Student: The target is a RelE/ParE family toxin from a type II toxin-antitoxin system of Thalassospira, possibly just one domain of it. Its sequence: MVIWSDHALSQLGQIHRYISETAPHYARHVSDTIADKSETLADFSARGRIVPEIGNPQIREIAVFSWRLIYQTDSGQTVIIAILHQRQSFTLPPTDND

The starting antibody Fv, numbered sequentially along each chain: VH: EVQLVQSGPELKKPGASVKVSCKASGYNILLRAMNWVRQAPGQGLEWMGWIDTLNGKATYADDFKGRFVFSLDTSVSTAYLQISSLKAEDTAVYYCERPPPHGNWGQGTLVTVSS VL: DIQVTQSPSSLSASVGDRVTITCITSTDTDGKANWYQQKPGKVPKLLISGVTSLEPGVPSRFSGSGSGTDFTLTISSLQPEDVATYYCLQSVGDTSTFGQGTKVEIK

Co-folded model of the target and the binder:
């Protein structure tokens, strides 16, 4: 089972809203495709490339359209931690003290 | 395990309203739209439409524009179907479905509209 | 909304027979024909998504094919447990339409 962080879910909603301004049917298609591709990572978590700005083999990405779907493996569990436009740089979120 | 659990059967008089709930568990309801499907007794499946769970916008098949309203409360992972001004021909089983390729179905909710 | 017609409306066949159900649309679709099985008194079950993709646990005797406006569900060797009504679901844009169903019985 693949888990989505709240941050990644928020980013999915932002992508959907961004596309919906001009192409509402296409927006749902994009978000559905991102969700579908994420499910394949439950069984094949090493299929994505290592996120180059991080270099940690447990933090990887796959491309879905023009978006980077960023995920982490943690004790056999795959977590979607971010979705970024292909032009954005990824940084790890800060720890829980904000 | 993904489950869609619907509210129990309803017996209504013509002119009343009904609200069917569909609670999703085992996945985040935001990740996939929700379909609604009707089946009148002894009849085939009718696709009623879908709700986009990211923005709450519903799309209805032509025959279901009007008295049928889809809504969503993501805080409790629940989709709703409301039918107003009930008619006898609304008597049917109503299903929620997580669409293909998943194809998870609720158990169905029988709505009976009788004088 | 598109129109979707299944053929035949019903059929009766012997165990081991090859069964073919067709689904024809009024216009070209997105190539997303889906097939459902509903056994008497049960909720519908997705058999095939995306024209050809069998769902997990569906026996390999079921197959789907087609493109454009013509789509087919095939049962290569009918079994007693396949007694059910079969529905195709076709999509164009953000709307979908079920065929009227095909009732399959054993002679």
């Amino acid at each position: 089972m693949v888990i989505w962080s709240d941050h990644a879910l928020s980013q999915l909603g932002q992508i959907h809203r961004y596309i919906s301004e001009t192409a509402p049917h296409y927006a749902r298609h994009v978000s559905d495709t991102i969700a579908d591709k994420s499910e394949t990572l439950a069984d094949f978590s090493a299929r994505g490339r290592i996120v180059p700005e991080i270099g940690n083999p447990q933090i990887r990405e796959i491309a879905v359209f023009s978006w980077r779907l960023i995920y982490q493996t943690d004790s056999g569990q795959t977590v979607i931690i971010a979705i970024l436009h292909q032009r954005q740089s990824f940084t790890l979120p800060p720890t829980d003290n904000d | 395990e993904v489950q869609l659990v619907q509210s129990g059967p309803e017996l209504k008089k013509p002119g009343a309203s009904v609200k069917v709930s569909c609670k999703a568990s085992g996945y985040n309801i935001l990740l996939r739209a929700m379909n609604w499907v009707r089946q009148a007794p002894g009849q085939g499946l009718e696709w009623m439409g879908w709700i986009d769970t990211l923005n709450g916008k519903a799309t209805y098949a032509d025959d279901f524009k009007g008295r049928f309203v889809f809504s969503l409360d993501t805080s409790v992972s629940t989709a709703y179907l409301q039918i107003s001004s009930l008619k006898a021909e609304d008597t049917a089983v109503y299903y929620c479905e997580r669409p293909p390729p998943h194809g998870n179905w609720g158990q169905g909710t029988l709505v009976t509209v009788s004088s | 909304d598109i129109q979707v017609t299944q053929s035949p409306s019903s059929l009766s066949a012997s165990v081991g027979d090859r069964v073919t159900i067709t689904c024809i649309t009024s216009t070209d679709t997105d190539g997303k024909a889906n097939w459902y099985q509903q056994k008497p008194g049960k909720v519908p079950k997705l058999l095939i998504s995306g024209v050809t993709s069998l769902e997990p646990g569906v026996p390999s005797r079921f197959s789907g094919s087609g493109s454009g406006t013509d789509f087919t569900l095939t049962i290569s060797s009918l079994q007693p447990e396949d007694v059910a009504t079969y529905y195709c679901l076709q999509s164009v844009g953000d709307t979908s339409t079920f065929g009227q169903g095909t009732k399959v019985e054993i002679k």

Where does it sit?

Tutor: On a mostly helical face. Heavy CDR-H1 covers Trp4, Leu9 and Ala35 and reaches Asp32 and Asp36. CDR-H2 meets Leu12, His16 and Arg28, CDR-H3 meets Glu39, and light CDR-L3 meets His25. Every structure here is modeled, and every verdict on binding is predicted from a computed interface score, not measured.

Student: The first mutant has heavy A33L and L54Q. Ala33 grazes the target's Arg28 and Asp32, while Leu54 rests against Leu12, His16 and Arg28. What happens?

Tutor: A large predicted loss, with no reliable pose. Leucine may crowd position 33, or glutamine may suit the greasy Leu12 poorly; the pair can't be separated.

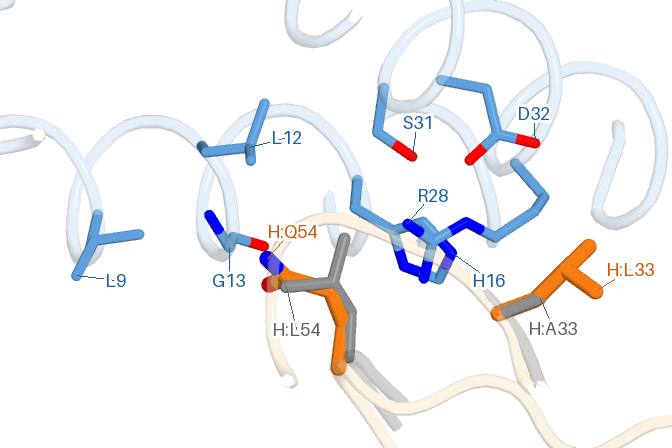
Heavy A33L and L54Q overlaid on the earlier pose near target Leu12, His16, Arg28 and Asp32, with old side chains gray, new ones orange and target residues blue. In every panel, a dashed line is a polar contact in that particular model; a bond that most other predictions lack is treated as absent in the text.

Student: And heavy L54Q with light G93L, where the glycine just brushes the target's His25?

Tutor: Predicted binding is again much weaker, and the complex is uncertain. The shared glutamine is a natural suspect, though neither mutant isolates it.

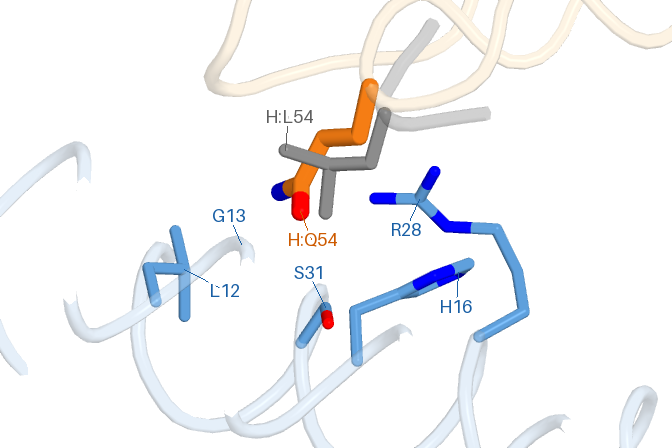
Heavy L54Q beside target Leu12, His16 and Arg28.

Student: Heavy Leu31 in CDR-H1 nestles against the target's Trp4, Leu9 and Ala35, and its backbone hydrogen-bonds to Arg28. What does L31N do?

Tutor: It is far inferior by the score and finds no dependable placement. Asparagine is nearly leucine's size, so the trouble is probably a polar amide in a hydrophobic patch that cannot satisfy its hydrogen bonds.

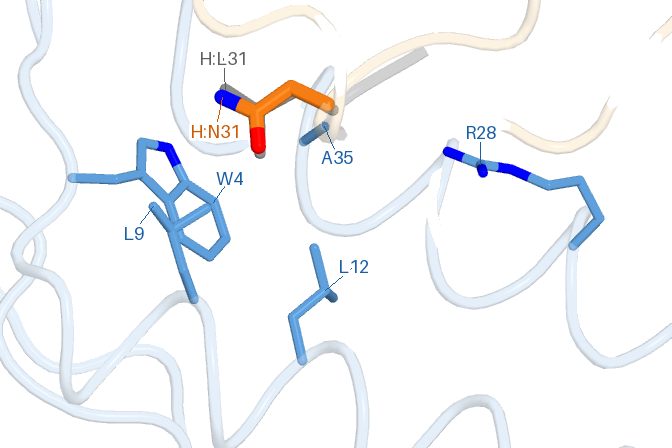
Heavy L31N overlaid on the earlier pose near target Trp4, Leu9 and Ala35.

Student: How about heavy N55S? That CDR-H2 asparagine leans on the target's His16.

Tutor: Predicted binding is essentially unchanged, so the starting design remains the current lead. Serine hardly reaches His16, while heavy Arg32 trades packing on Asp32 for a salt bridge to Glu39. The asparagine's contact seems dispensable.

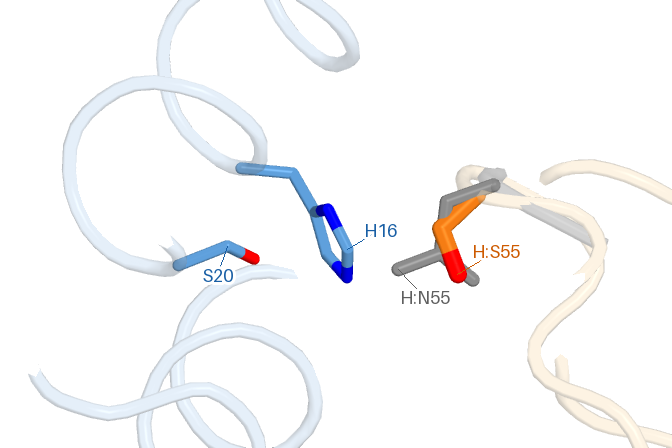
Heavy N55S near target His16 and Ser20.

Student: Take heavy G26M with D52W. Gly26 skims the target's Met1. Asp52 hydrogen-bonds to His16 and lies against Arg28, forming a salt bridge.

Tutor: The predicted loss is large, and no trustworthy pose emerges. Tryptophan removes Arg28's charge partner and adds bulk, a plausible cause, although the methionine may contribute.

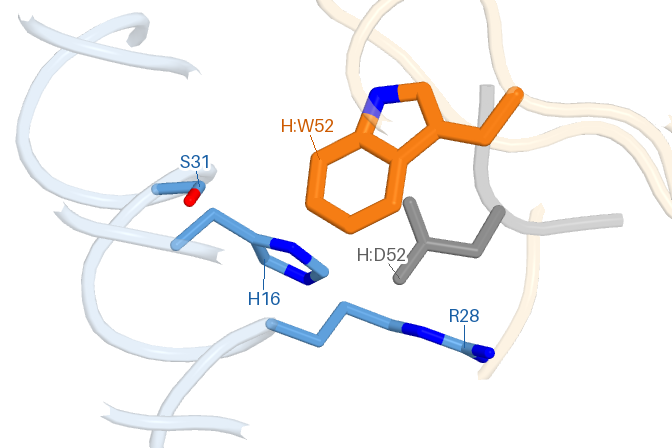
Heavy D52W among target His16, Arg28 and Ser31.

Student: What about heavy L31F, in the hydrophobic patch, plus light D94N? Asp94 sits against the target's His25 and makes a backbone hydrogen bond to it.

Tutor: That mutant is inferior by the score. Phe31 keeps leucine's contacts and adds Leu12, but light Asn94 keeps only the packing on His25. Heavy Asn28 leaves Leu9, and heavy His102 loses its hydrogen bond to Glu39. The ring may nudge neighboring loops, but either swap could be responsible.

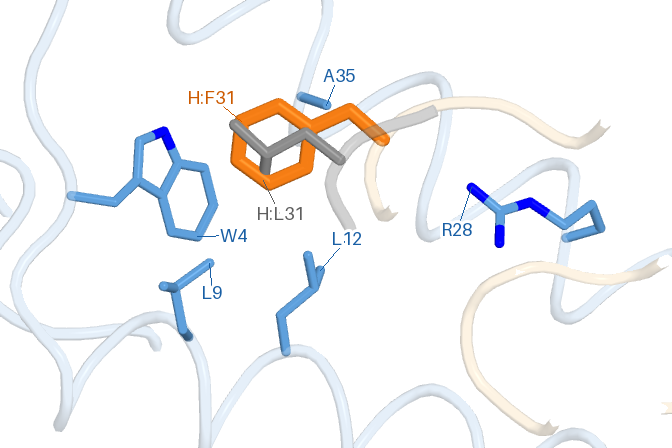
Heavy L31F with target Trp4, Leu9, Leu12 and Ala35.

Student: Suppose heavy L31V comes with N55Y, replacing the leucine on the target's Trp4 and the asparagine on His16.

Tutor: Predicted binding is far weaker, without a credible complex. Valine may be too short to fill the patch, or tyrosine too large beside His16.

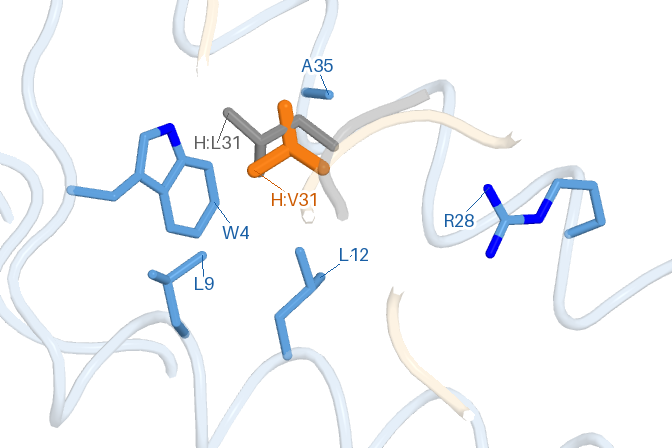
Heavy L31V facing target Trp4, Leu9 and Ala35.

Student: And heavy L31R alone, at that same hydrophobic contact?

Tutor: A large predicted loss, with the pose unresolved. Burying a charge there is likely costly, and the target's Arg28 could repel it.

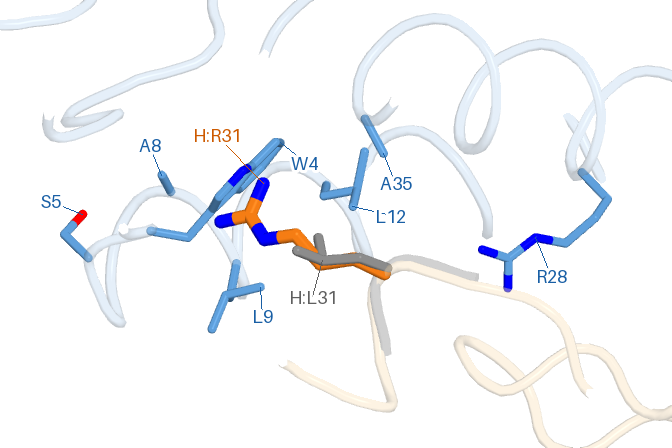
Heavy L31R overlaid on the earlier pose near target Trp4, Leu9, Arg28 and Ala35.

Student: Next comes heavy R32W with D52E. Arg32 touches the target's Asp32 and salt-bridges to Asp36; Asp52 holds His16 and Arg28.

Tutor: Predicted binding is weaker. Trp32 spreads over Asp32, Ala35, Asp36 and Glu39, hydrogen-bonding to Asp36, as heavy His102 now does too. Glu52 keeps aspartate's bonds. However, heavy Leu30 and Leu54 lose their contacts with Arg28, and heavy Leu31 leaves Leu9. Broader packing may not replace a positive charge among acids, or the longer glutamate may displace Arg28.

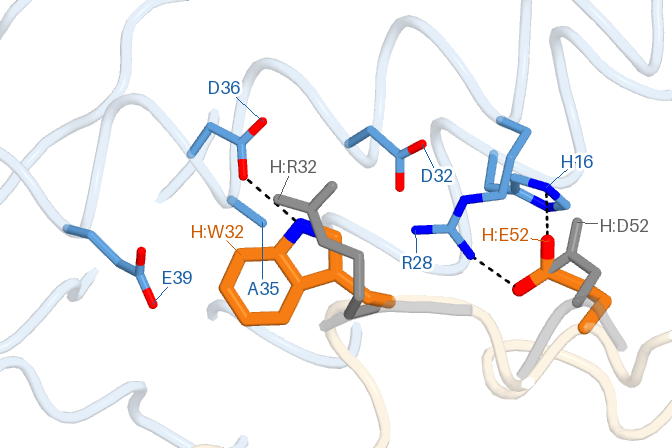
Heavy R32W and D52E with target His16, Arg28, Asp32, Asp36 and Glu39.

Student: Does light G93S matter, given the glycine's glancing contact with the target's His25?

Tutor: It is about level by the score and isn't kept. Serine is just as distant from His25, so this position appears peripheral.

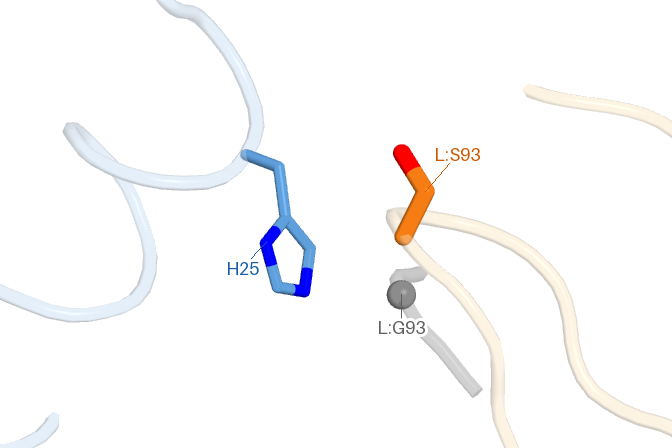
Light G93S near target His25.

Student: What if heavy L31Y joins D52E, changing both the hydrophobic contact and the partner of the target's Arg28?

Tutor: The mutant is far inferior by the score, with no convincing pose. Phe31 and Glu52 each permit a pose in other mutants, so tyrosine's hydroxyl may be unwelcome, or the two enlargements may be too much together.

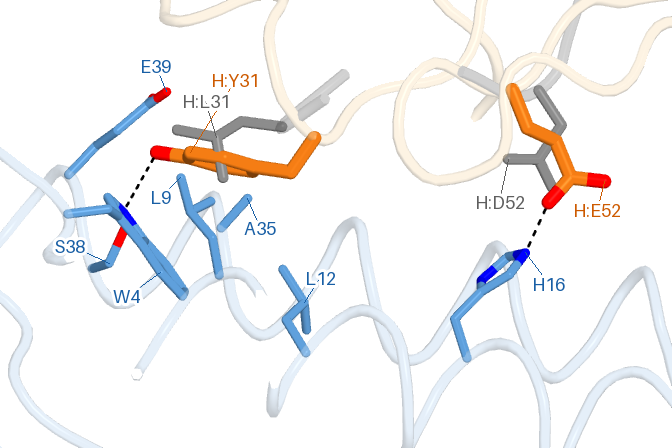
Heavy L31Y and D52E near target Trp4, Leu9, Leu12 and His16.

Student: Consider heavy N55S with light D94Y, replacing the asparagine on the target's His16 and the aspartate on His25.

Tutor: That is a predicted gain, and both swaps enter the current lead. Tyr94 packs against His25 without the backbone bond, and heavy Trp50 now meets His25 too. Ser55 stays marginal, heavy Arg32 again trades Asp32 for Glu39, and heavy Leu31 slips off Leu9. Since N55S alone is neutral, tyrosine probably supplies the gain, perhaps through its broad aromatic surface.

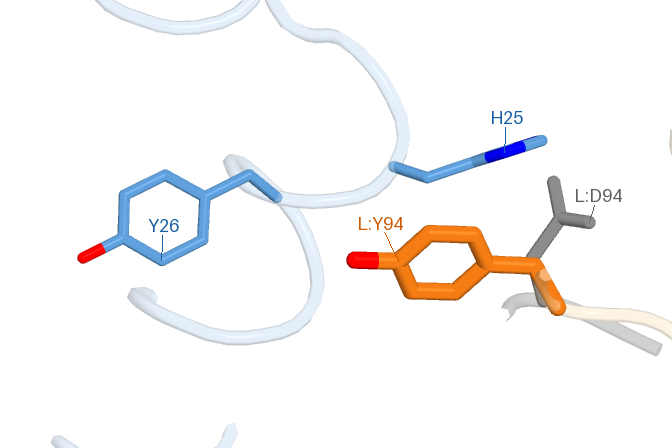
Light D94Y beside target His25 and Tyr26.

Student: On that lead, what does heavy D52N do? The aspartate still hydrogen-bonds to the target's His16 and salt-bridges to Arg28, packing against both.

Tutor: Predicted binding is much weaker, and the placement becomes unreliable. Asparagine keeps the shape but drops the charge, which strongly suggests that the salt bridge matters.

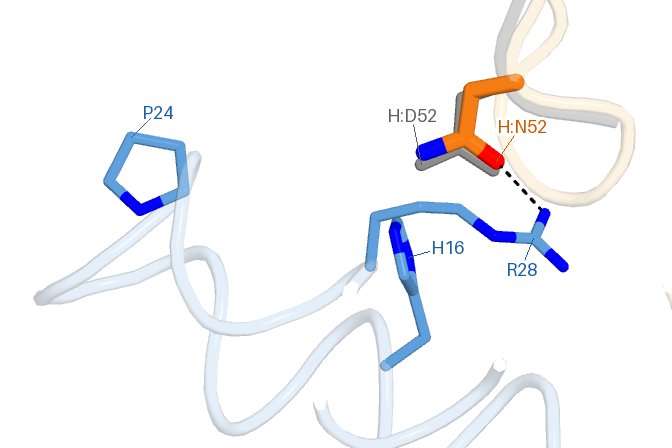
Heavy D52N with target His16, Pro24 and Arg28.

Student: And heavy D52Y, between those same two target residues?

Tutor: Another large predicted loss, with no settled pose. An aromatic ring can stack on arginine, but here that apparently cannot replace a compact carboxylate.

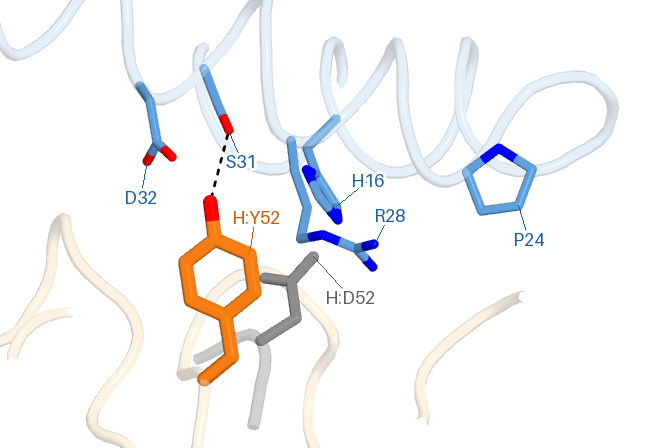
Heavy D52Y near target His16, Arg28 and Asp32.

Student: How does heavy L30Y with T59N fare? Leu30's backbone hydrogen-bonds to the target's Arg28, and Thr59 in CDR-H2 hydrogen-bonds to His25.

Tutor: It is inferior by the score. Tyr30 lies on Leu9 and Gly13 but loses the Arg28 bond, and Asn59 makes no lasting contact. Packing also disappears between heavy Leu31 and Ala35, heavy Trp50 and His25, and heavy Asp52 and Arg28. Either swap might be loosening the interface.

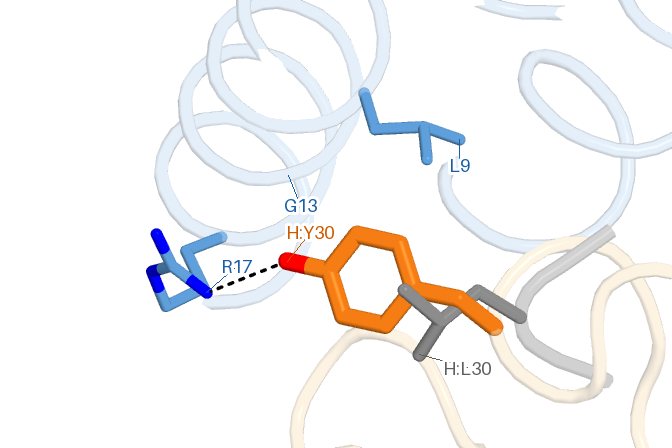
Heavy L30Y by target Leu9, Gly13 and Arg17.

Student: What about heavy T59D alone, at that hydrogen bond to the target's His25?

Tutor: Predicted binding is stronger, and this becomes the current lead. Asp59 keeps the bond, and a carboxylate is plausibly a better partner for histidine. Heavy Leu31 regains Leu9, heavy Arg32 adds a salt bridge to Asp32 and a hydrogen bond to its backbone, and light Tyr94 moves off His25. Those shifts may share in the gain.

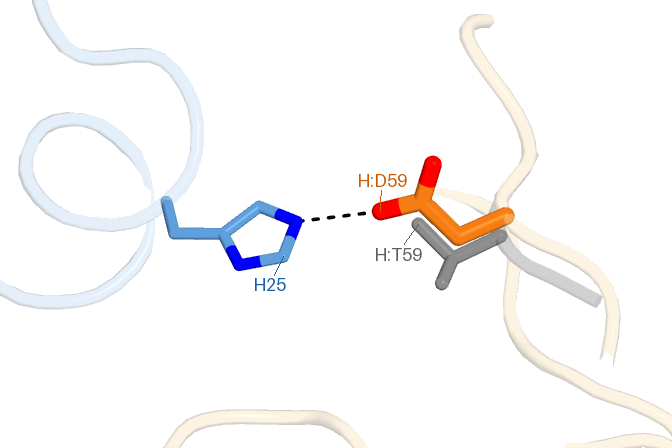
Heavy T59D next to target His25.

Student: Now heavy L31E, with the leucine again on the target's Trp4, Leu9 and Ala35?

Tutor: It is far inferior by the score and lacks a believable pose. Asparagine, arginine and glutamate all fare badly as single swaps, so this patch seems to reject polarity, whatever the charge.

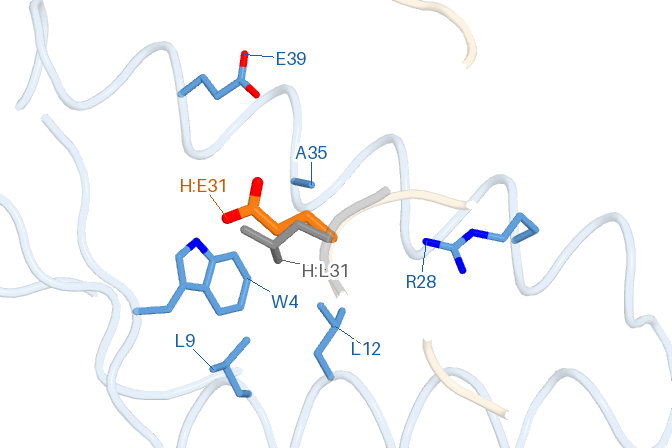
Heavy L31E near target Trp4, Leu9, Ala35 and Glu39.

Student: And light Y94N? In the current lead, the tyrosine lies against the target's Arg28, His29 and Asp32, hydrogen-bonding to Asp32 and to the backbone of the other two.

Tutor: The predicted loss is large. Asn94 only packs on and hydrogen-bonds to His25. Heavy Leu30 loses its Arg28 bond, and heavy Arg32 loses Ala35 and the Asp32 backbone. Asparagine is probably too short to reach along the helix as tyrosine does.

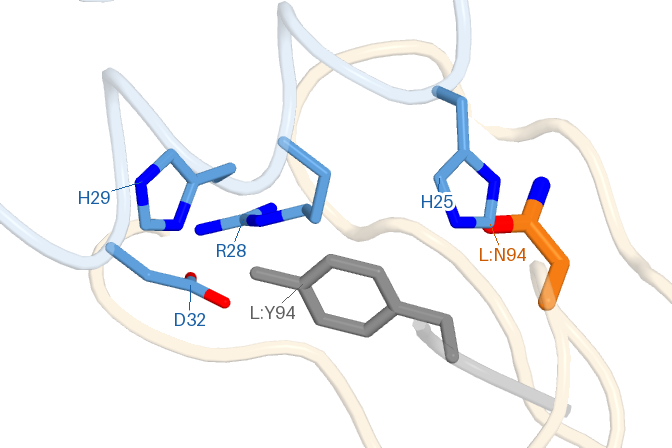
Light Y94N with target His25, Arg28, His29 and Asp32.

Student: Which design is best overall?

Tutor: The one carrying heavy N55S, heavy T59D and light D94Y. It is far superior to the start by the score, with a confidently predicted interface. Its sequence: VH: EVQLVQSGPELKKPGASVKVSCKASGYNILLRAMNWVRQAPGQGLEWMGWIDTLSGKADYADDFKGRFVFSLDTSVSTAYLQISSLKAEDTAVYYCERPPPHGNWGQGTLVTVSS VL: DIQVTQSPSSLSASVGDRVTITCITSTDTDGKANWYQQKPGKVPKLLISGVTSLEPGVPSRFSGSGSGTDFTLTISSLQPEDVATYYCLQSVGYTSTFGQGTKVEIK

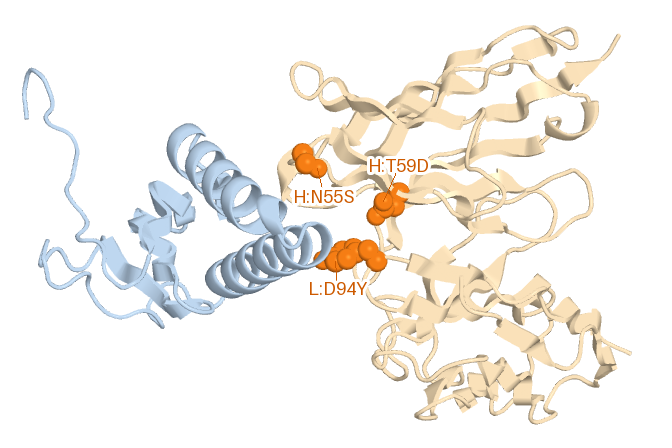
The final complex, with the target pale blue, the binder pale orange and side chains that differ from the start as orange spheres.

Student: So what does this target want from a binder?

Tutor: The predictions favor leucine at heavy 31, against the target's Trp4, Leu9 and Ala35, and aspartate at heavy 52, holding His16 and Arg28. They also favor aspartate at heavy 59 for His25, and tyrosine at light 94, reaching Arg28, His29 and Asp32. Heavy Arg32 facing the acidic Asp32, Asp36 and Glu39, heavy Leu54 on Leu12, and heavy Leu30 with its backbone on Arg28 look worth keeping, though they change only in paired swaps. Serine is tolerated at heavy 55 and light 93. The predictions disfavor polar or charged side chains at heavy 31, uncharged ones at heavy 52, and shrinking light Tyr94 to asparagine.